Q: The target is a thioesterase from Desulfobacterales, possibly just one domain, with this sequence: MNPQSQHPPLSHKTSYRVIYGDTDTMGIVYHANYLRWFEIGRTELFRHLGLPYSEIEARGLMLPVSEVKCKYLTPARYDDVLVINATLNTGFRAGMQFDYTITSRDGAVTHTTGYTRHAFVNGQGKVVRPPDFIRELIRGKS

The starting minibinder is: GARFPVNNAESFLIRLLEFLERKGSLPDRFEVVVTPTRNGDGTSTPIAVIDLNDDDDDDDDGRYTPEFELPADIEMADLIREFERFARRFRFS

Backbone model:
């Protein structure tokens, strides 16, 4: 790490315990659920940053996902405690990007990694430029 | 009809994965990307790329996935048919 990069990354960890509703009959998590957990991660990161998604919507802005990647490494199982780490990636300038990891509680097992990229859309469904309060966030002010 | 909002790639991927799991087992290790692709007329079409061979070998170039190019307003019946075609290829890996 370059010492001049002393500001912490804009990230947040959320814990989640896997329930039966997340799993098949063998107790293995359905692949699609990891994407729902990415959403949990970025929603809690927004809250951590003081900009809950409901406030963004109240200001007339939606953030649909324009691109998503999910890399599956090791299955999670019923009753596992997962750590969802969401990080705002300030290197993506065409919109807003979040990077994710989902790991075991102690971090020894990585279940998935991935990212989402988001467009900015107003209440009429039109793609817009990010407003200033979003640009401040994208620039990584901490 | 039932339209899938192509500008919400996460919702599309969720439905794709739920469909594939109903048709058979997915491997423990793989990756999937849903990304926009620019058309010749300047519009964008989402495509899904699934790479089944992401093991730990650094020199592994085993990315073998057919690309799904989907129209911006694909209907659900067409989407299901594309998923079924994709699932058959998935089983050959």
């Amino acid at each position: 790490m370059n010492p001049q990069s002393q500001h912490p990354p804009l990230s947040h960890k959320t814990s989640y315990r896997v329930i039966y509703g997340d799993t098949d009959t063998m107790g293995i998590v359905y692949h699609a659920n990891y994407l729902r957990w990415f959403e949990i991660g970025r929603t809690e990161l927004f809250r951590h940053l003081g900009l809950p998604y409901s406030e963004i919507e109240a200001r007339g802005l939606m953030l649909p996902v324009s691109e998503v990647k999910c890399k599956y490494l090791t299955p999670a199982r019923y009753d596992d405690v997962l750590v969802i780490n969401a990080t705002l990636n300030t290197g993506f300038r065409a919109g807003m990007q979040f990077d994710y990891t989902i790991t075991s509680r102690d971090g020894a097992v990585t279940h998935t990694t991935g990212y989402t990229r988001h467009a900015f859309v107003n209440g009429q469904g039109k793609v817009v430029r990010p407003p200033d309060f979003i640009r401040e966030l994208i620039r990584g002010k901490s | 009809g039932a339209r899938f909002p192509v500008n919400n790639a996460e919702s599309f991927l969720i439905r794709l994965l739920e469909f594939l799991e109903r048709k058979g087992s997915l491997p423990d290790r793989f990756e999937v990307v849903v990304t926009p692709t620019r058309n010749g007329d300047g519009t964008s079409t989402p495509i899904a790329v699934i790479d089944l061979n992401d093991d730990d070998d650094d020199d592994d170039d085993g990315r073998y996935t057919p690309e799904f190019e989907l129209p911006a307003d694909i209907e659900m019946a067409d989407l299901i048919r594309e998923f079924e075609r994709f699932a058959r290829r998935f089983r050959f890996s």

Every structure and binding verdict here comes from computation, not experiment.

Mutant 1 is p.Asn8Asp/p.Asp28His/p.Pro36Arg/p.Glu69Asn. Binder Asn8 grazes target Val65, Asp28 rests on target Pro75, Pro36 meets target Glu67, and Glu69 has no lasting partner. Keep, cut, or indifferent?

A: Keep; predicted binding improves, making this the current lead. Asp8 hydrogen-bonds to target Val65's backbone, His28 stays against target Pro75, and Arg36 contacts target Ser66. The added bond may help, though no substitution is isolated.

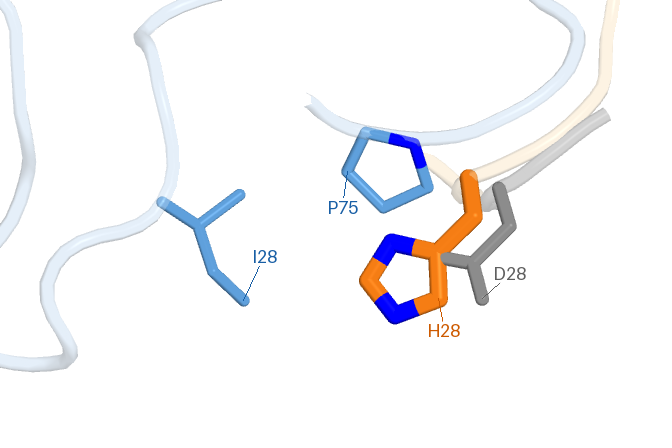
Position 28, with p.Asp28His, lies near target Ile28 and Pro75; old side chains are gray, new ones orange and target residues blue. Dashes in these pictures mark polar contacts in a single prediction; the text goes by what most predictions agree on, which may be fewer bonds.

Q: Mutant 2 is p.Leu17Arg/p.Glu21Asp/p.Glu31Lys. Leu17 touches target His31 and Ala32, Glu21 hydrogen-bonds to target His31, and Glu31 salt-bridges target Lys69. Would you expect this to help engagement?

A: No, it should hinder it badly, and no reliable complex emerges. Plausibly, arginine brings charge into a nonpolar contact, aspartate falls short, and lysine repels its former partner.

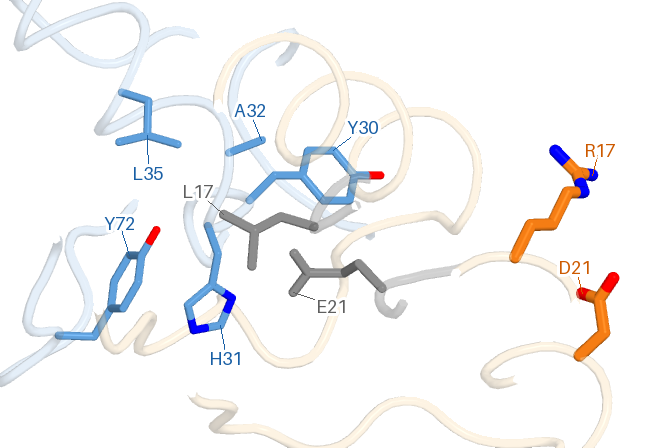
Here p.Leu17Arg/p.Glu21Asp is overlaid on the earlier pose, beside target Tyr30, His31 and Ala32.

Q: Mutant 3 is p.Glu10Pro/p.Leu13Phe/p.Arg29Lys. Glu10 salt-bridges target Arg42, close to target Glu39; Leu13 nestles against target Leu35 and Val68; Arg29 hydrogen-bonds to target Leu73's backbone. Is it worse than the current lead?

A: Yes, far worse in the prediction. Phe13 reaches target Cys70, but the salt bridge and Arg29's bond vanish, as does binder Ala9's backbone bond to target Val65. Proline may also distort the helix.

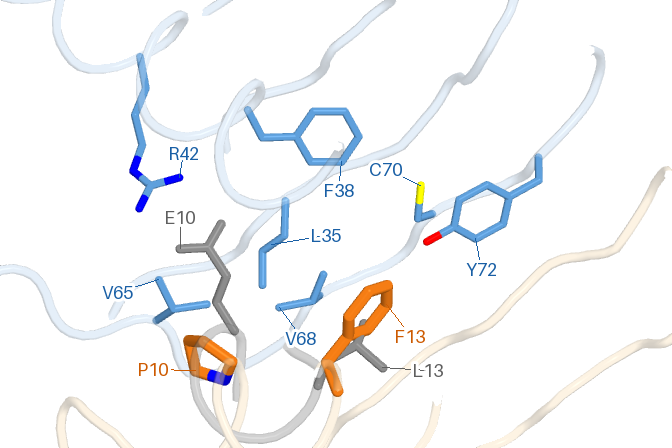
The substitutions p.Glu10Pro/p.Leu13Phe appear with target Leu35, Arg42, Val68 and Cys70.

Q: Mutant 4, p.Glu10Thr/p.Arg29Lys/p.Val32Leu, revisits Glu10 and Arg29 and changes Val32, whose backbone pairs with target Cys70. What is your call?

A: Cut; modelled binding worsens sharply. Leu32 preserves the pairing, but Lys29 only skims the target and Thr10 forms no salt bridge. Threonine is short and uncharged, so leaving target Arg42 without its partner is a likely cost.

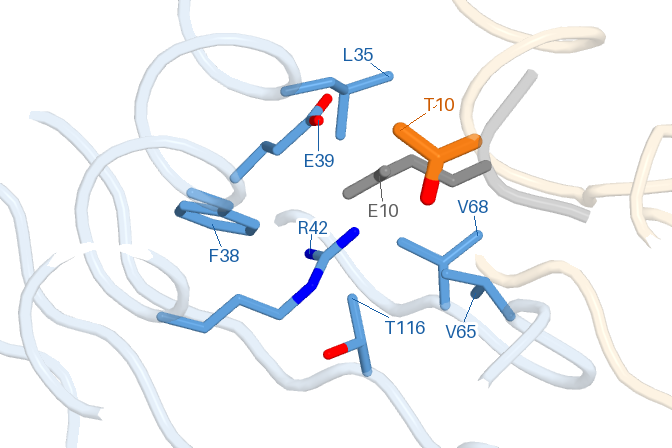
Target Glu39, Arg42 and Val65 are drawn around p.Glu10Thr.

Q: Mutant 5 is p.Asn7Asp/p.Phe30Leu/p.Glu67Thr. Asn7 brushes target Val65, Phe30 touches target His31 and Tyr72, and binder Glu67 stays off the interface. Should this help?

A: Yes, it should, and it becomes the current lead. Leu30 keeps those contacts and the backbone bond to target Tyr72, so an aromatic ring seems unnecessary. Asp7 brushes target Pro64. Binder Arg36 gains a backbone bond to target Ser66, perhaps helping by extending the strand pairing.

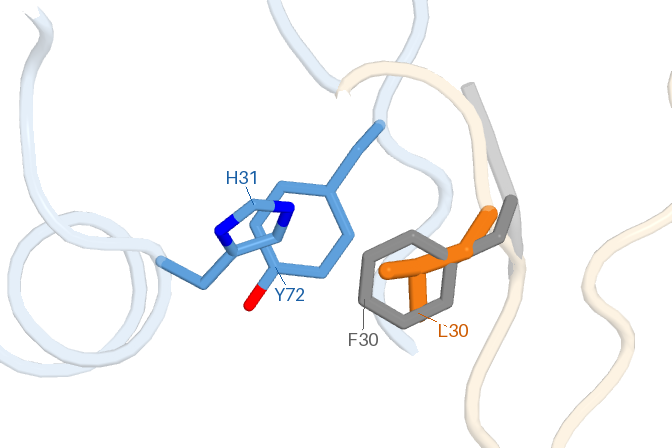
The p.Phe30Leu site is shown with target His31 and Tyr72.

Q: Mutant 6 is p.Glu10Leu/p.Asp54Pro/p.Asp60Glu. Glu10 pairs with target Arg42, while neither loop aspartate has a regular partner. Does it bind worse than the current lead?

A: Yes, it is predicted to be much worse. Leu10 touches target Leu35 and Val65, and Pro54 grazes target Lys71. Extra nonpolar contact apparently cannot replace the salt bridge, though the loop changes may contribute.

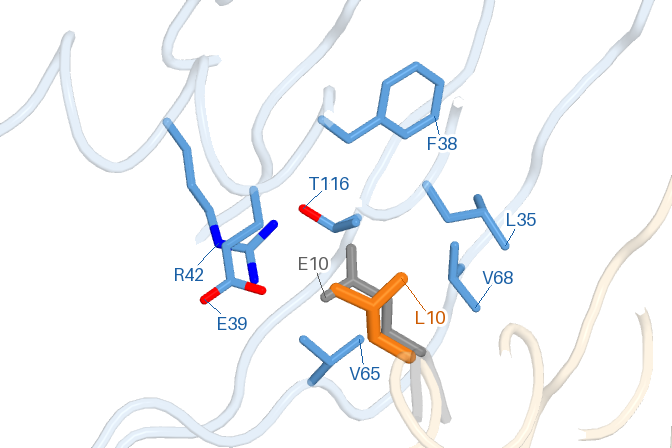
Here p.Glu10Leu sits among target Leu35, Arg42 and Val65.

Q: Mutant 7 is p.Asp8Asn/p.Glu10Lys/p.Pro27Ala. Asp8 lies against target Val65, Glu10 bridges to target Arg42, and Pro27's backbone bonds to target His31. Keep or cut?

A: Cut; computed binding falls steeply, with no trustworthy placement. Lysine could suit nearby target Glu39, but repulsion from target Arg42 probably matters more.

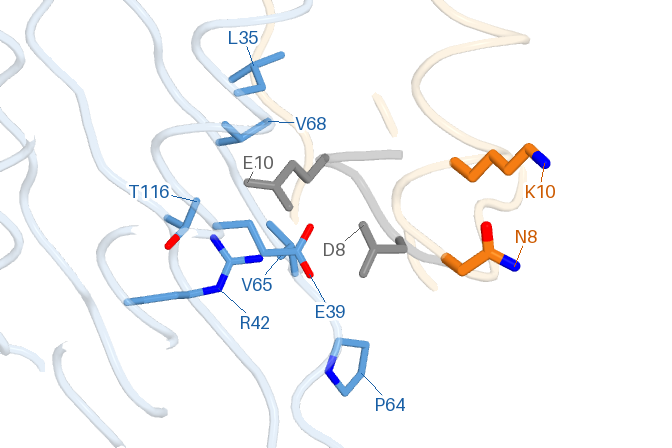
The pair p.Asp8Asn/p.Glu10Lys is superimposed on the earlier pose, near target Glu39, Arg42 and Val65.

Q: Mutant 8 is p.Ala9Lys/p.Leu13Phe/p.Ile14Met/p.Glu21Thr. Ala9 bonds through its backbone to target Val65, Leu13 and Ile14 share target Leu35, and Glu21 holds target His31. Would you expect better engagement?

A: No, it should suffer greatly, and the model cannot settle on a complex. Larger side chains may crowd the helix face, while threonine lacks glutamate's reach and charge.

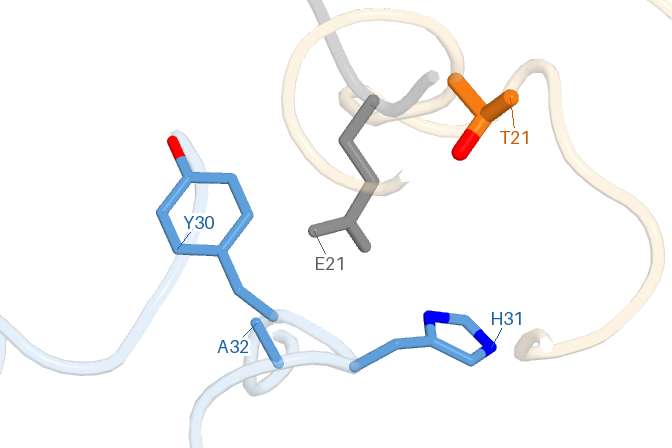
Mapped onto the earlier pose, p.Glu21Thr appears with target Tyr30, His31 and Ala32.

Q: Mutant 9 is p.Leu13Ser/p.Arg29Met/p.Glu31Gln/p.Arg36Thr. The old residues meet target Leu35 and Val68, Leu73, Lys69 and Lys71, and Ser66, respectively. Is this worse than the current lead?

A: Yes, the prediction is worse. Ser13 and Met29 make only faint contact, and Gln31 loses the salt bridge to target Lys69. Thr36 adds a hydrogen bond to target Ser66, apparently too little to offset the lost packing and charge.

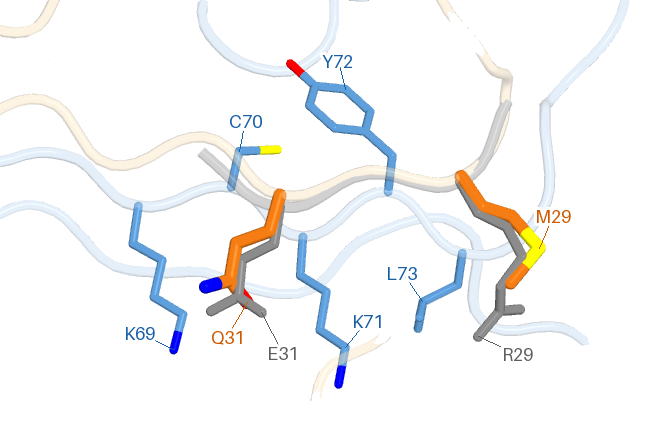
Target Lys69, Lys71 and Leu73 accompany p.Arg29Met/p.Glu31Gln.

Q: Mutant 10 is p.Glu10Phe/p.Pro27Glu/p.Arg29Ala/p.Thr35Ser. These positions bond to target Arg42, His31, Leu73 and Glu67, respectively. Keep, cut, or indifferent?

A: Cut; predicted binding drops heavily, and the binder's position is uncertain. Phenylalanine cannot form a salt bridge and alanine cannot make arginine's side-chain bond, so several losses may add up.

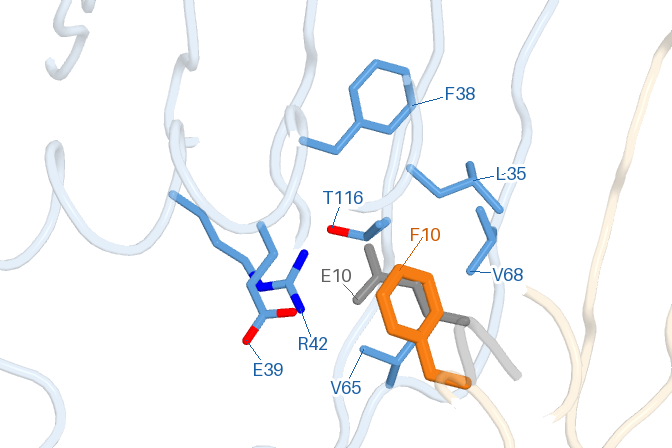
The p.Glu10Phe site is drawn with target Phe38, Glu39 and Arg42.

Q: Mutant 11 is p.Leu17Pro/p.Glu18Met/p.Glu21Tyr. Leu17 and Glu21 both contact target His31, and Glu18 salt-bridges target Arg36. Should engagement benefit?

A: No, it should be severely hindered, with no dependable binding mode. Proline probably disrupts the helix, and both acidic anchors are removed along with it.

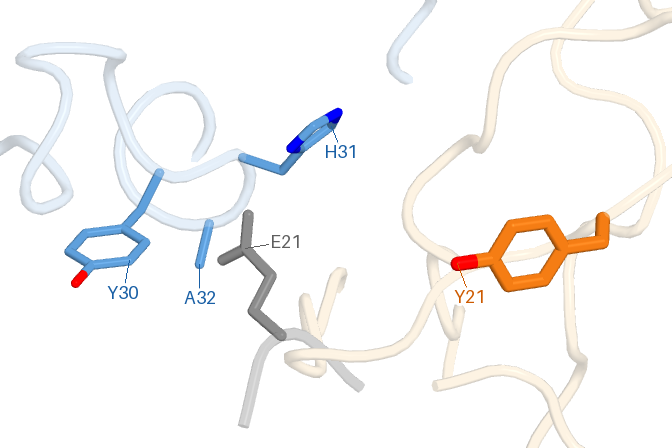
Here p.Glu21Tyr is placed on the earlier pose, by target Tyr30 and His31.

Q: Mutant 12 is p.Asp7Tyr/p.Glu10Arg/p.Glu31Phe. Asp7 skims target Pro64, and the glutamates pair with target Arg42 and Lys69. Does it trail the current lead?

A: Yes, by a wide predicted margin, and no convincing complex forms. Neither replacement can maintain its glutamate's salt bridge, and Arg10 would likely repel target Arg42.

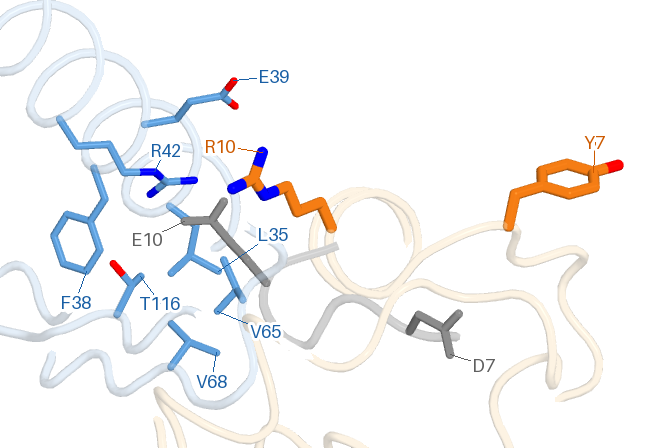
Set on the earlier pose, p.Asp7Tyr/p.Glu10Arg is shown with target Glu39, Arg42 and Val65.

Q: Mutant 13 is p.Pro5Ala/p.Arg36Leu/p.Asp55Glu. Binder Arg36 pairs with target Ser66 through its backbone, while Pro5 and Asp55 lack persistent contacts. What is your call?

A: Keep; modelled binding improves, and this becomes the current lead. Leu36 retains the backbone bond, and Glu55 gains a salt bridge to target Lys71. Glutamate's extra methylene plausibly supplies the reach, although the three substitutions share the credit.

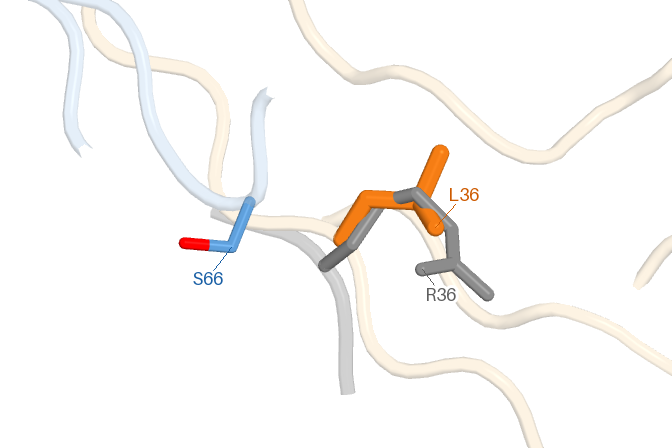
The substitution p.Arg36Leu is shown beside target Ser66.

Q: Mutant 14 is p.Leu36Arg/p.Glu55Asp/p.Met76Val. Leu36 pairs with target Ser66, Glu55 with target Lys71, and Met76 has no regular target contact. Would you expect this to help?

A: No, it should hinder engagement greatly. Arg36 keeps the backbone bond, but Asp55 loses the salt bridge, supporting the idea that length matters there. The contacts don't explain so large a drop; Val76 might disturb the binder's own fold.

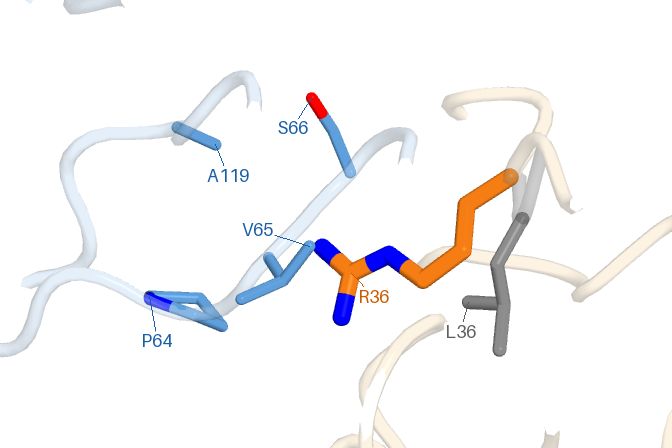
Target Pro64, Val65 and Ser66 are drawn around p.Leu36Arg.

Q: Mutant 15 is p.Glu21Tyr/p.Leu26Gln/p.Arg38Ser. Glu21 bonds to target His31's side chain and backbone, Leu26 leans on that histidine, and Arg38 grazes target Val121. Is it worse than the current lead?

A: Yes, far worse by prediction. Gln26 bonds to the backbone of target Val29 and His31, but Tyr21 only rests against target Asp24 and Tyr30, and Ser38 loses touch. Binder Leu30 also leaves target His31. The new bonds seem a poor trade for the original grip on that histidine.

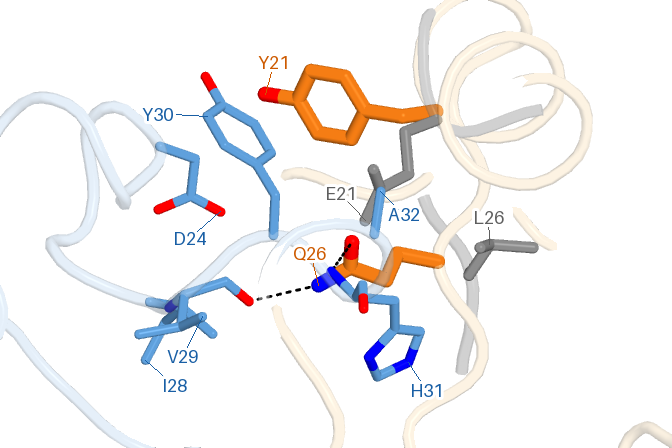
The pair p.Glu21Tyr/p.Leu26Gln appears with target Asp24, Val29, Tyr30 and His31.

Q: Mutant 16 is p.Asp7Thr/p.Glu10Leu/p.Leu26Met/p.Val34Leu. The old residues meet target Pro64, Arg42, His31 and Val68, respectively. Keep or cut?

A: Cut; computed binding worsens greatly. Met26 and Leu34 keep their partners, Thr7 brushes target Val65, and Leu10 touches target Leu35, Val65 and Val68. Some neighboring contacts fade, but the missing salt bridge to target Arg42 is again the main suspect.

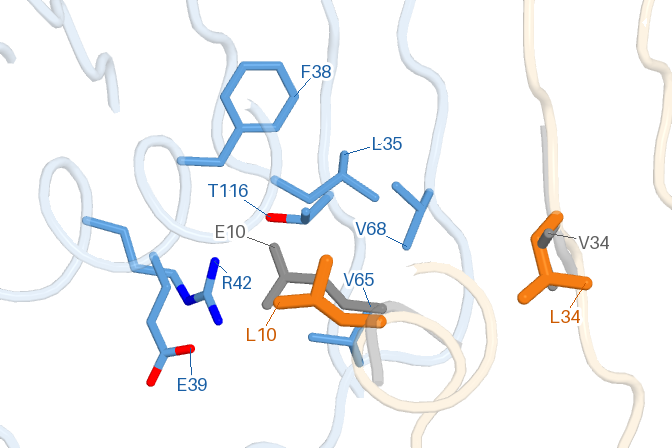
Here p.Glu10Leu/p.Val34Leu is shown with target Leu35, Arg42, Val65 and Val68.

Q: Mutant 17 is p.Leu13Tyr/p.Leu26Asn/p.Arg38Trp. Leu13 sits against target Leu35 and Val68, Leu26 against target His31, and Arg38 just reaches target Val121. Should this aid engagement?

A: No, it should be a major hindrance, and the docking becomes unreliable. Tyrosine may be too bulky and polar for the leucine's spot, while asparagine offers the histidine less nonpolar surface.

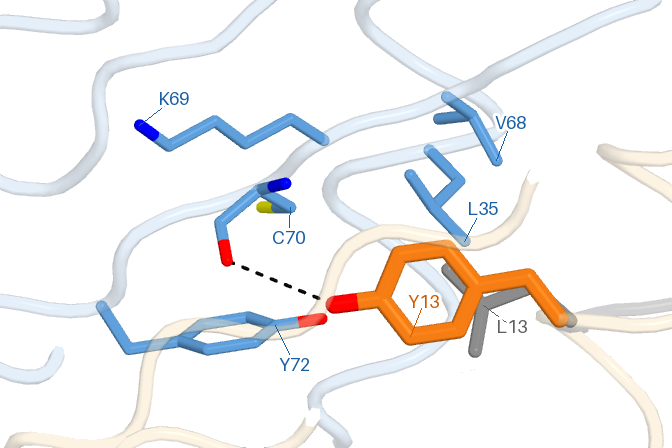
Target Leu35, Val68 and Cys70 flank p.Leu13Tyr.

Q: Mutant 18 is p.Leu13Phe/p.Arg29Trp/p.Glu31Leu/p.Glu55Met. Leu13 touches target Leu35 and Val68, Arg29 touches target Leu73, and the glutamates bridge to target Lys69 and Lys71. Does it fall behind the current lead?

A: Yes, far behind in the model. Phe13 adds target Cys70 and Leu31 still lies along both target lysines, but Trp29 and Met55 make only glancing contact. Both salt bridges disappear, suggesting that these lysines need charge as well as packing.

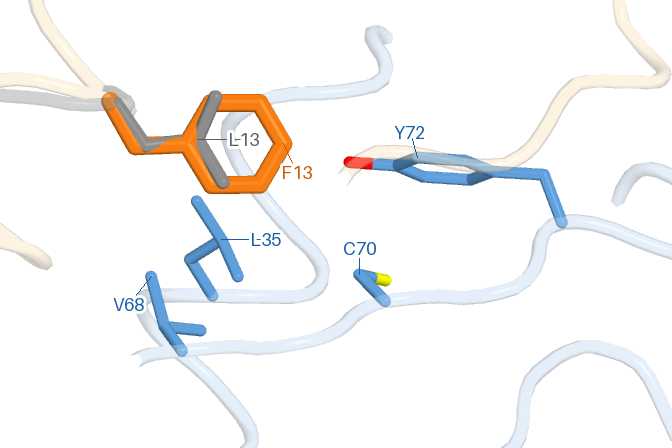
The p.Leu13Phe site is drawn with target Leu35, Val68, Cys70 and Tyr72.

Q: Mutant 19 is p.Glu18Asp/p.Glu21Gln/p.Leu26Asp/p.Val33Ala. Glu18 bridges to target Arg36, Glu21 and Leu26 hold target His31, and Val33 touches target Glu67 and Lys69. Keep, cut, or indifferent?

A: Cut; predicted binding worsens. Asp18 trades its salt bridge for hydrogen bonds to target Tyr30 and His31, perhaps partly compensating as Gln21 loses its bonds and Asp26 disengages. Ala33 retains only target Lys69.

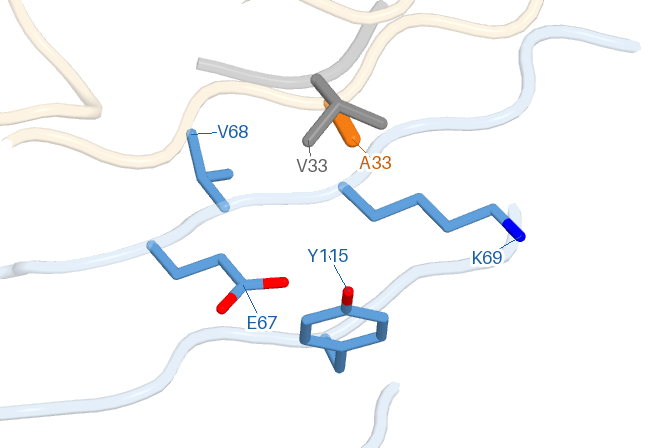
The substitution p.Val33Ala is shown with target Glu67 and Lys69.

Q: Which design comes out best overall?

A: Mutant 13, which also carries the substitutions of mutants 1 and 5. It is predicted to bind far better than the start, with a confidently modelled interface. Its sequence is: GARFAVDDAESFLIRLLEFLERKGSLPHRLEVVVTLTRNGDGTSTPIAVIDLNDEDDDDDDGRYTPTFNLPADIEMADLIREFERFARRFRFS

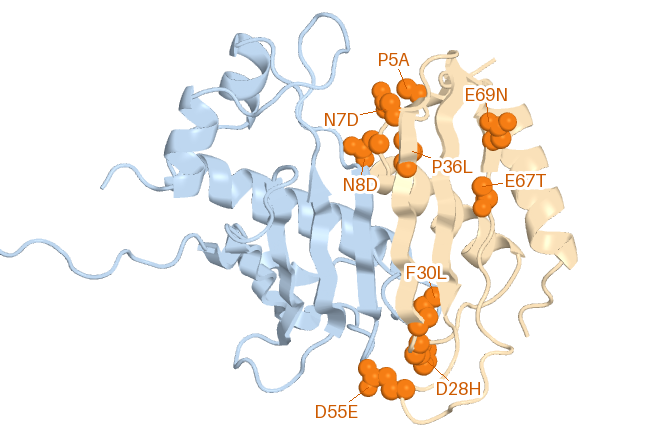
The final complex shows the target in pale blue and the binder in pale orange, with side chains that differ from the start as orange spheres.

Q: What does this target want from a binder?

A: The predictions favor a helix and a strand working together, though substitutions always come in groups, so single-position preferences are inferences. On the binder's helix, they favor small Ala9 against target Val65, and aliphatic Leu13, Ile14 and Leu17 over target His31, Ala32, Leu35 and Val68. Glutamates at binder positions 10, 18 and 21 engage target Arg42, Arg36 and His31, with Leu26 supporting the histidine. Every mutant that replaces Glu10 scores far worse, and none replacing Leu13 or Glu21 improves.

Binder positions 30, 32, 34 and 36 pair by their backbones with target Tyr72, Cys70, Val68 and Ser66, and leucine suits 30 and 36. Binder Glu31 and Glu55 supply long acidic side chains for target Lys69 and Lys71, while Asp8 bonds to target Val65's backbone.

The predictions argue against shortening, neutralizing or reversing those glutamates, against aromatic or tiny residues at position 13, against polar ones at 26, and against proline in the contact helix.